Nanobody mutations against a HigA family antidote protein

A glutamate on one helix of the target, a bacterial addiction module antidote protein of the HigA family, faces the CDR1 loop of a 121-residue nanobody.

Target sequence: MKHLKNIHPGEVLQEEFLGPMGISVYRLSKETGLSQTRLGQIIKAERNISAETAIKIGRFLNTGPEFWMNLQSLYDIEEAERQHGREVKAIHPYTSVSIAAH

Starting nanobody: QVQLVESGGALVQPGGSLRLSCAASGFIFRLYDMRWYRQAPGKEREWVAGIDGFSGRTSYEDSVKGRFTISRDDARNTVYLQMNSLKPEDTAVYYCAKPKTLLIGNNEFYWGQGTQVTVSS

Predicted starting complex, target first:
């Protein structure tokens, strides 16, 4: 059985945007004001996407900032589940029903 | 290159069930909302169901709600349509669709070649 690979936002940036659009890290750096070093680290999955980075690349690439923040949040949650899954399963959910659930 | 390959279409009697599959490749499947459309002879292609890439939230056209279930297997890059309680009105070519981009406002799609579903006695 194959396990689903956790997808870092940097892979998405490179594979779904920069590569297909023909945009270099250099040009992305010039257009957004983010350093090439920071962008390079993100693409290599060595650095997380901050909110600052999300608003800048989200504006330039026309995705909006939430797209990038959601990807980062999903990556972080999946990484934590892989590392701490047993610990989490041992926690019993609180069962109050005094408020409506969504 | 984006490829979408539908399968599972067949001739069935009213009340029957079918499960359609759409095998996807050439893109990061998990990122994309996936949709099923259908086109009956002489009619325009119409949306049937959708499933979001991140949340897995599903949605359905009113006439299929409660009878059809969309699902996805991100490990196998496949989207499914389980069709129960089939009616003659469900007869159509069924298409899997992938949004062309992740940009805000995108409403263009890549399409598969379709799979024929025929419901008749």
């Amino acid at each position: 059985m194959k396990h689903l690979k956790n997808i870092h936002p940097g892979e998405v940036l490179q594979e779904e945007f920069l590569g297909p659009m023909g945009i270099s890290v250099y040009r992305l750096s010039k257009e957004t004001g983010l350093s090439q070093t920071r962008l390079g680290q993100i693409i290599k999955a060595e650095r997380n996407i901050s909110a600052e980075t999300a608003i800048k690349i989200g504006r330039f690439l026309n995705t909006g900032p939430e797209f990038w923040m959601n990807l980062q949040s999903l990556y972080d949650i999946e990484e934590a589940e892989r590392q701490h899954g047993r610990e989490v399963k041992a926690i019993h959910p609180y069962t109050s029903v005094s408020i409506a659930a969504h | 290159q984006v490829q979408l390959v539908e399968s599972g279409g067949a001739l069935v009697q009213p009340g029957g069930s079918l499960r359609l599959s759409c095998a996807a490749s050439g893109f990061i499947f998990r990122l994309y909302d996936m949709r099923w459309y259908r086109q009956a002879p002489g009619k325009e292609r119409e949306w049937v169901a959708g499933i979001d890439g991140f949340s897995g939230r599903t949605s359905y056209e009113d006439s299929v709600k409660g009878r059809f279930t969309i699902s996805r297997d991100d490990a196998r890059n496949t989207v499914y349509l389980q069709m129960n309680s089939l009616k003659p009105e469900d007869t159509a070519v069924y298409y899997c669709a992938k949004p062309k981009t992740l940009l805000i406002g995108n409403n263009e799609f890549y399409w598969g070649q379709g799979t024929q579903v025929t419901v008749s006695s």

Every structure and every mutation's effect here comes from computational prediction, not measurement. Residues are numbered sequentially along each chain, without an antibody numbering scheme.

That glutamate is target E16, and binder I28, L31 and Y32 all meet it at the start. Binder R30 pairs with target E78, while F54 in CDR2 rests on target F67, L71 and L74. In CDR3, binder residues 102 to 104 lie along target F17, F67, N62 and T63.

Q: Might the F54Y design be expected to bind the target more poorly?

A: No; it should bind better, and it becomes the running best. The CDR2 ring gives up target F67 but keeps L71 and L74. Binder I28 now reaches target E11 and binder L103 reaches target F17, so the benefit may come from a resettled interface.

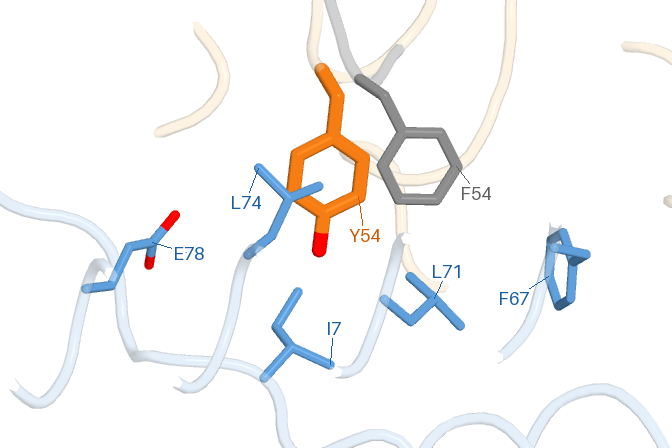
F54Y near target F67, L71 and L74, with the old side chain gray, the new one orange and target residues blue. These views use one predicted model apiece and draw its polar contacts as dashes; a bond that most other predictions lack is treated as absent in the text.

Q: Give a verdict on Y32K: tighter, looser, or same binding?

A: Much looser, by prediction. The CDR1 tyrosine lies against target E16 and hydrogen-bonds to it. Lysine could in principle pair with that acid, yet no reliable complex emerges, suggesting that opposite charge cannot replace the ring and hydroxyl.

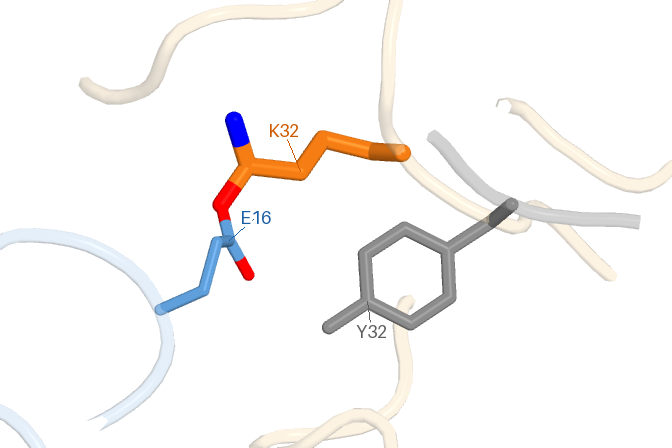
Y32K beside target E16.

Q: How does R30D change affinity for the target?

A: It is predicted to lower it greatly. This CDR1 arginine leans on target I7 and forms a salt bridge with E78. The aspartate design cannot be placed with confidence, plausibly because it sets acid against acid.

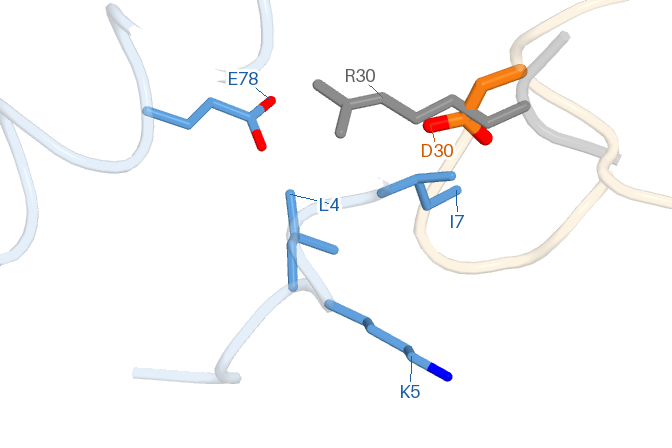
R30D with target L4, K5, I7 and E78.

Q: Relative to the running best, would L31V be expected to raise or lower binding?

A: Raise it, most likely, so L31V joins F54Y. Leucine sits against target V12 and E16, whereas valine only grazes V12 and L71. The smaller residue may let CDR1 settle better: binder I28 gains target V12, and binder R76 is no longer near the like charge of target K2.

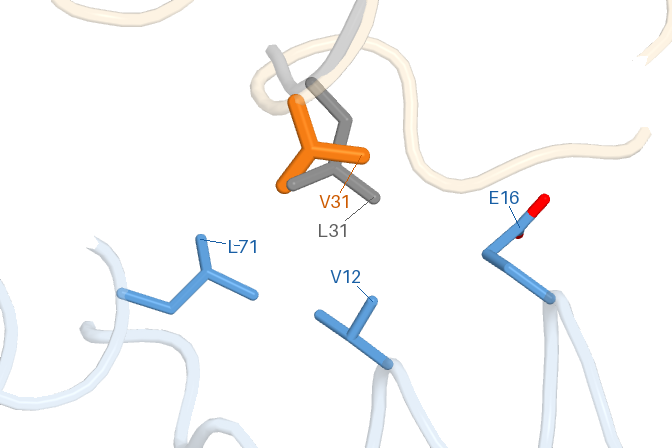
L31V among target V12, E16 and L71.

Q: Might the I28M design bind more poorly?

A: Yes, poorer binding is expected. Isoleucine contacts target E11, V12, E15 and E16, and its backbone hydrogen-bonds to E16. Methionine keeps all this and adds target I7, so the contacts leave the decline unexplained.

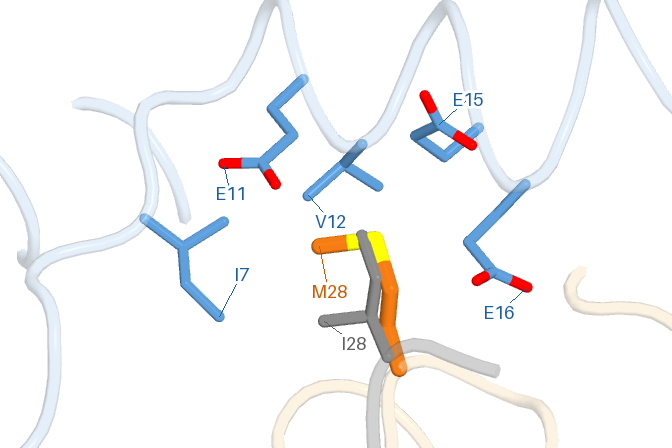
I28M with target I7, E11, V12, E15 and E16.

Q: What is the verdict on Y54R: tighter, looser, or the same?

A: Looser, as modelled. Arginine touches target F67 but leaves L71 and L74, where tyrosine rests. Those nonpolar leucines probably suit an aromatic ring better than a charged chain.

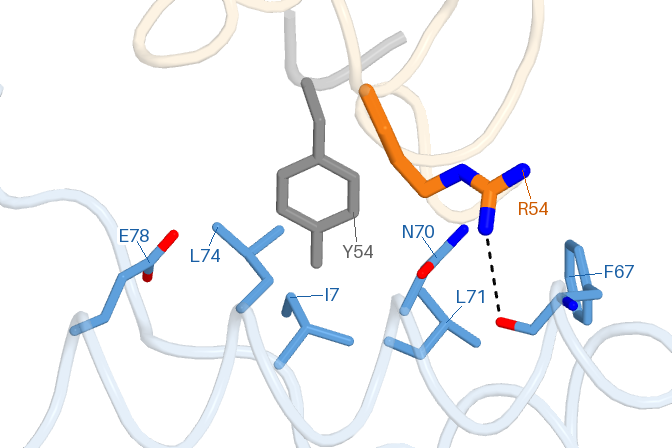
Y54R near target F67, L71 and L74.

Q: What does Y32W do to affinity?

A: It is expected to lower it sharply. Tryptophan only brushes target E16 and loses tyrosine's hydrogen bond. Being aromatic seems insufficient here, with the size of the ring and the placement of its donor likely to matter.

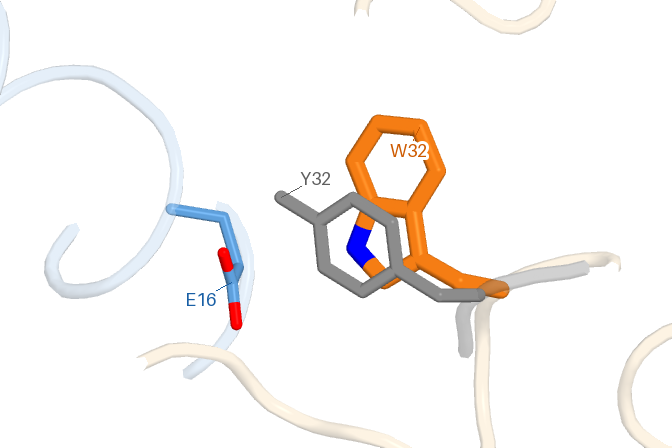
Y32W beside target E16.

Q: Against the running best, should R30K raise or lower binding?

A: Lower it, the prediction says. Lysine preserves the salt bridge with target E78. However, arginine in the running best also lies on target L4 and I7 and hydrogen-bonds to the K5 backbone. Lysine loses these contacts, so charge appears to be only part of arginine's contribution.

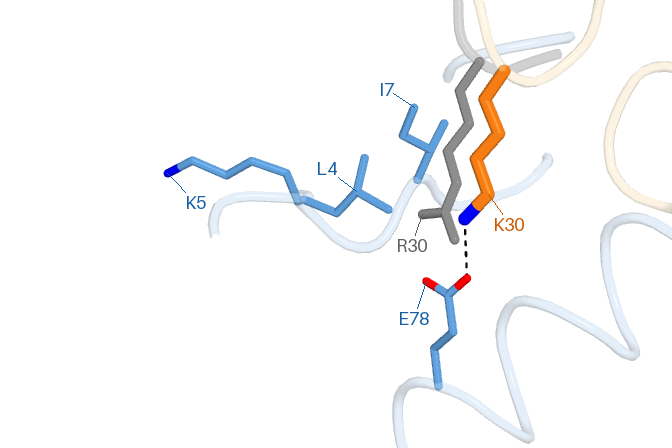
R30K with target L4, K5, I7 and E78.

Q: Might R30H be expected to weaken binding?

A: Yes, far poorer binding is expected, with no dependable bound arrangement. Histidine is shorter than arginine and mostly neutral, so it probably cannot span from the target's K5 backbone to E78.

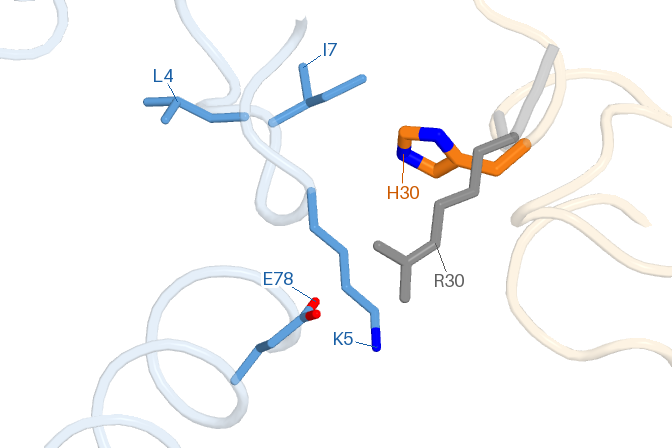
R30H with target L4, K5, I7 and E78.

Q: Give a verdict on F27H: tighter, looser, or same binding?

A: Far looser, as computed. This CDR1 phenylalanine only skims target E16, and histidine likewise skims E15 and E16. But neighbouring binder I28 loses its backbone hydrogen bond to target E16, hinting that F27 supports the loop's shape.

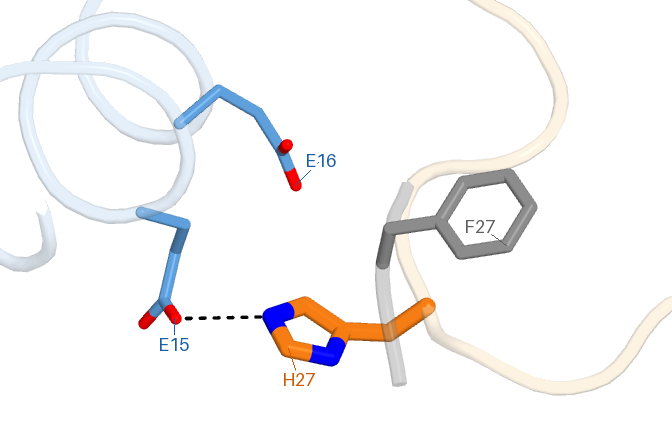
F27H near target E15 and E16.

Q: How does I28K change affinity?

A: Predicted affinity falls steeply, and the nanobody's placement becomes uncertain. Target E11, E15 and E16 might seem to invite lysine, but isoleucine probably uses their nonpolar stems, together with V12, as a hydrophobic surface.

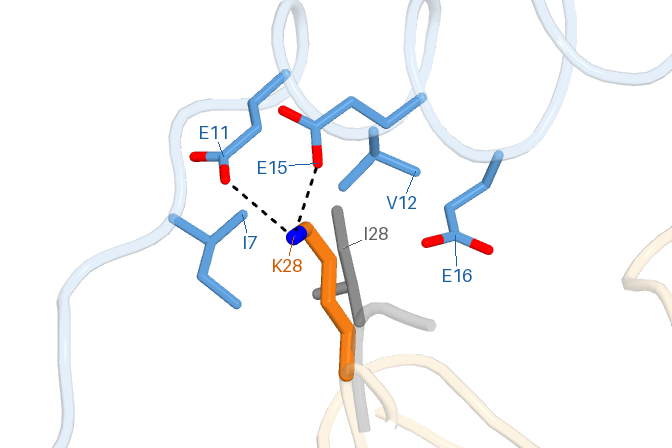
I28K with target E11, V12, E15 and E16.

Q: Relative to the running best, would L102M be expected to raise or lower binding?

A: Lower it, most likely. This CDR3 leucine touches both target F17 and F67, while methionine keeps only F67. Elsewhere, binder V31 gains target V12 and binder R30 loses target L4. Leucine's branched shape may fit the pair of rings better.

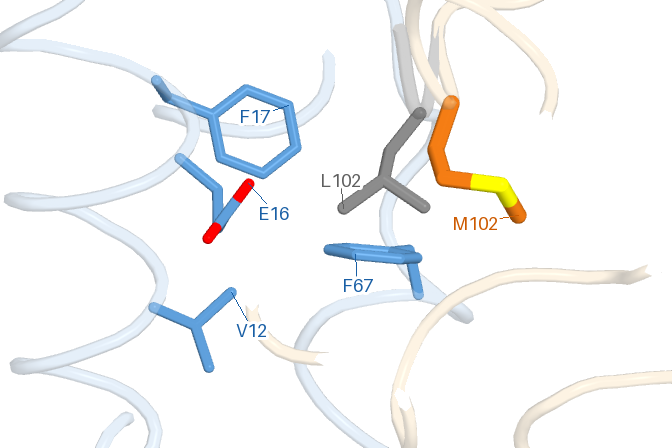
L102M beside target F17 and F67.

Q: Might the I104F design bind the target more poorly?

A: Yes, that is the prediction. The backbone hydrogen bond from this CDR3 position to the backbone of target N62 survives, but contact with T63 goes, and binder R30 slips off target L4. The ring may fit poorly against this target loop.

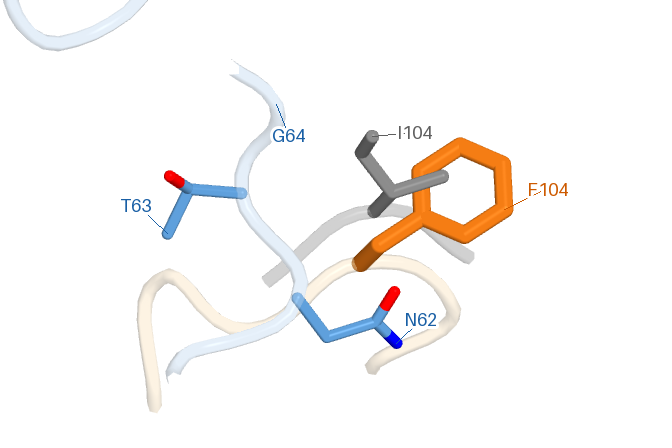
I104F along target N62, T63 and G64.

Q: Is binding with I28H tighter, looser, or the same?

A: Much looser, by prediction. Histidine keeps the backbone bond to target E16, adds hydrogen bonds to E11 and E15, and reaches I7, but loses V12. The new polar bonds apparently do not make up for isoleucine's nonpolar fit.

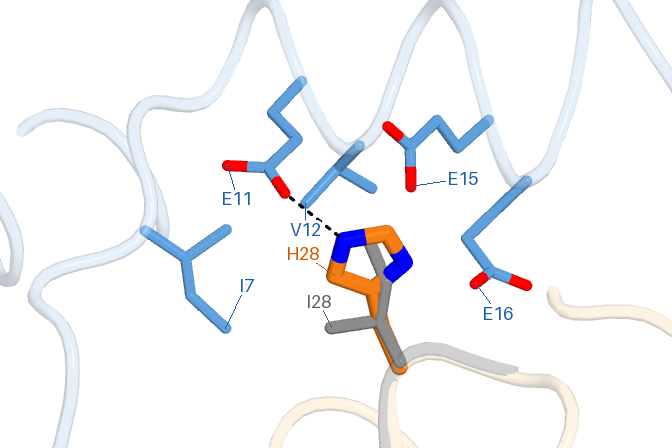
I28H with target I7, E11, V12, E15 and E16.

Q: How does R30L change affinity for the target?

A: It is predicted to lower it. Leucine merely grazes target L74, giving up arginine's contacts with L4, K5, I7 and E78, although binder V31 gains target V12. The penalty is smaller than with aspartate or histidine, perhaps because an aliphatic chain is easier to accommodate in these partly nonpolar surroundings.

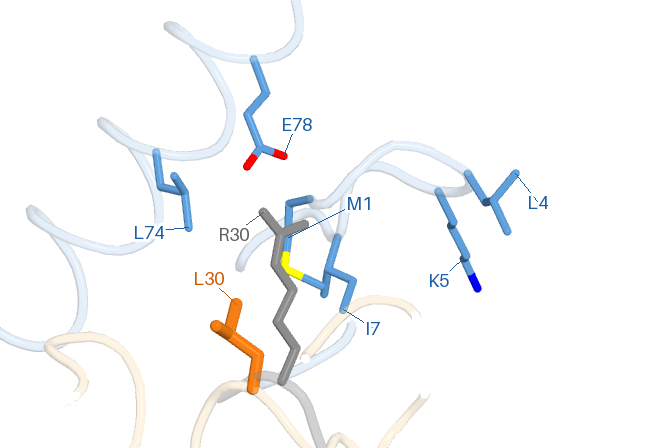
R30L with target L4, K5, I7, L74 and E78.

Q: Compared with the running best, would Y32L be expected to raise or lower binding?

A: Lower it, and by a lot, with no trustworthy complex predicted. Leucine's side chain cannot hydrogen-bond to target E16. Together with the lysine and tryptophan designs, this suggests that the position needs tyrosine's combination of shape and donor.

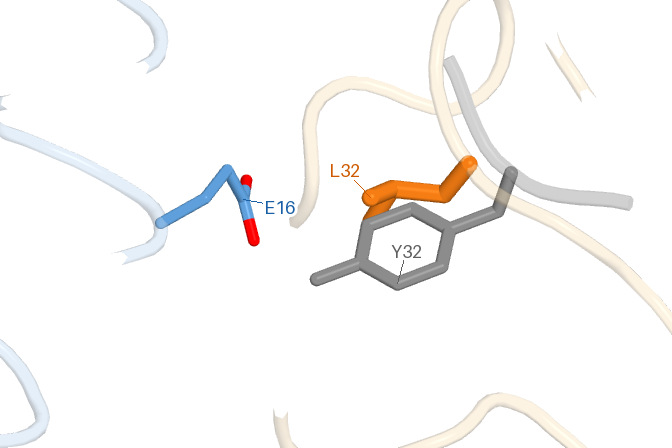
Y32L beside target E16.

Q: Might the L103Q design be expected to bind more poorly?

A: No; it should bind better, and L103Q joins F54Y and L31V in the running best. This CDR3 position trades leucine's contact with target F17 for a hydrogen bond to the L61 backbone. That bond plausibly outweighs both the lost packing and binder R30's departure from target L4.

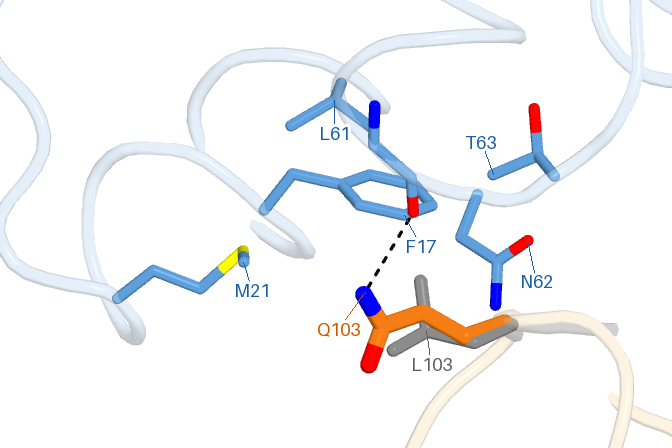
L103Q near target F17, M21 and L61.

Q: Give a verdict on L102Y: tighter, looser, or same binding?

A: Far looser, as modelled. Leucine now contacts target E16, F17 and F67, and tyrosine retains only F67. As with methionine, F17 is lost, and the bulkier, more polar ring probably fits even less well.

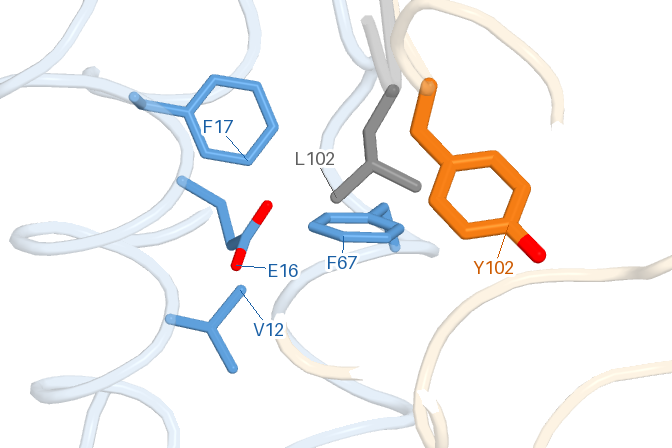
L102Y among target E16, F17 and F67.

Q: What does F27N do to affinity?

A: It is expected to lower it greatly. Both side chains hardly meet target E16, while binder R30 gains target L4 and binder Q103 gains target M21. These contacts do not explain the drop, though a role for F27 in shaping CDR1 would fit both this design and F27H.

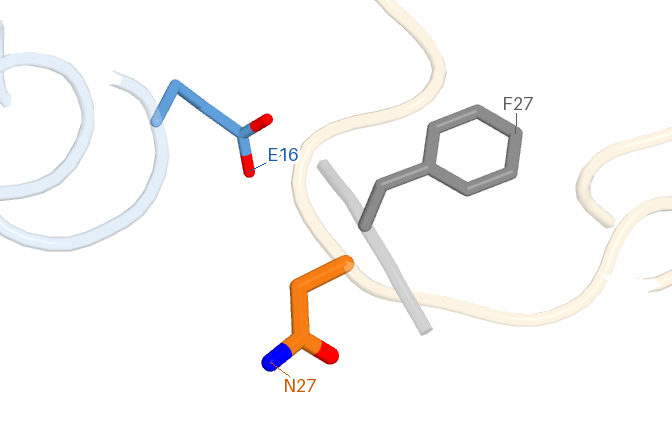
F27N near target E16.

The best design overall carries L31V, F54Y and L103Q. It has a confidently modelled interface and is predicted to bind far better than the start.

Final nanobody: QVQLVESGGALVQPGGSLRLSCAASGFIFRVYDMRWYRQAPGKEREWVAGIDGYSGRTSYEDSVKGRFTISRDDARNTVYLQMNSLKPEDTAVYYCAKPKTLQIGNNEFYWGQGTQVTVSS

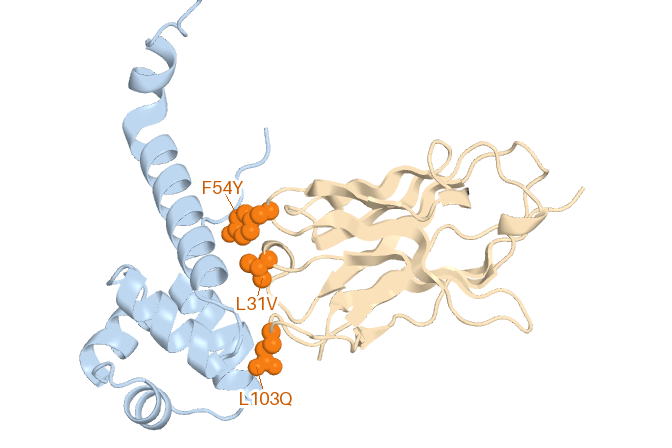
The final complex, with the target pale blue, the binder pale orange and the side chains changed by L31V, F54Y and L103Q as orange spheres.

The predictions favor a CDR1 fitted closely around target E16. Binder Y32 supplies a ring and a hydrogen bond, while I28 lays a branched nonpolar side chain along the helix and bonds to E16 through its backbone. Binder position 30 does best as arginine, joining a salt bridge to target E78 with packing on I7. Binder position 31 prefers valine to leucine, and 27 favors phenylalanine despite making little direct contact.

Beyond CDR1, they favor binder Y54 on target L71 and L74, and binder L102 against target F17 and F67. The target's L61 to T63 stretch offers backbone hydrogen bonds, taken up by the side chain of binder Q103 and the backbone of I104.

The mutations to avoid, on these predictions, are above all polar or charged residues at binder positions 27 and 28, aspartate or histidine at 30, replacements for Y32, and tyrosine at 102. Methionine at 28 or 102, lysine or leucine at 30, arginine at 54 and phenylalanine at 104 cost less but are still disfavored.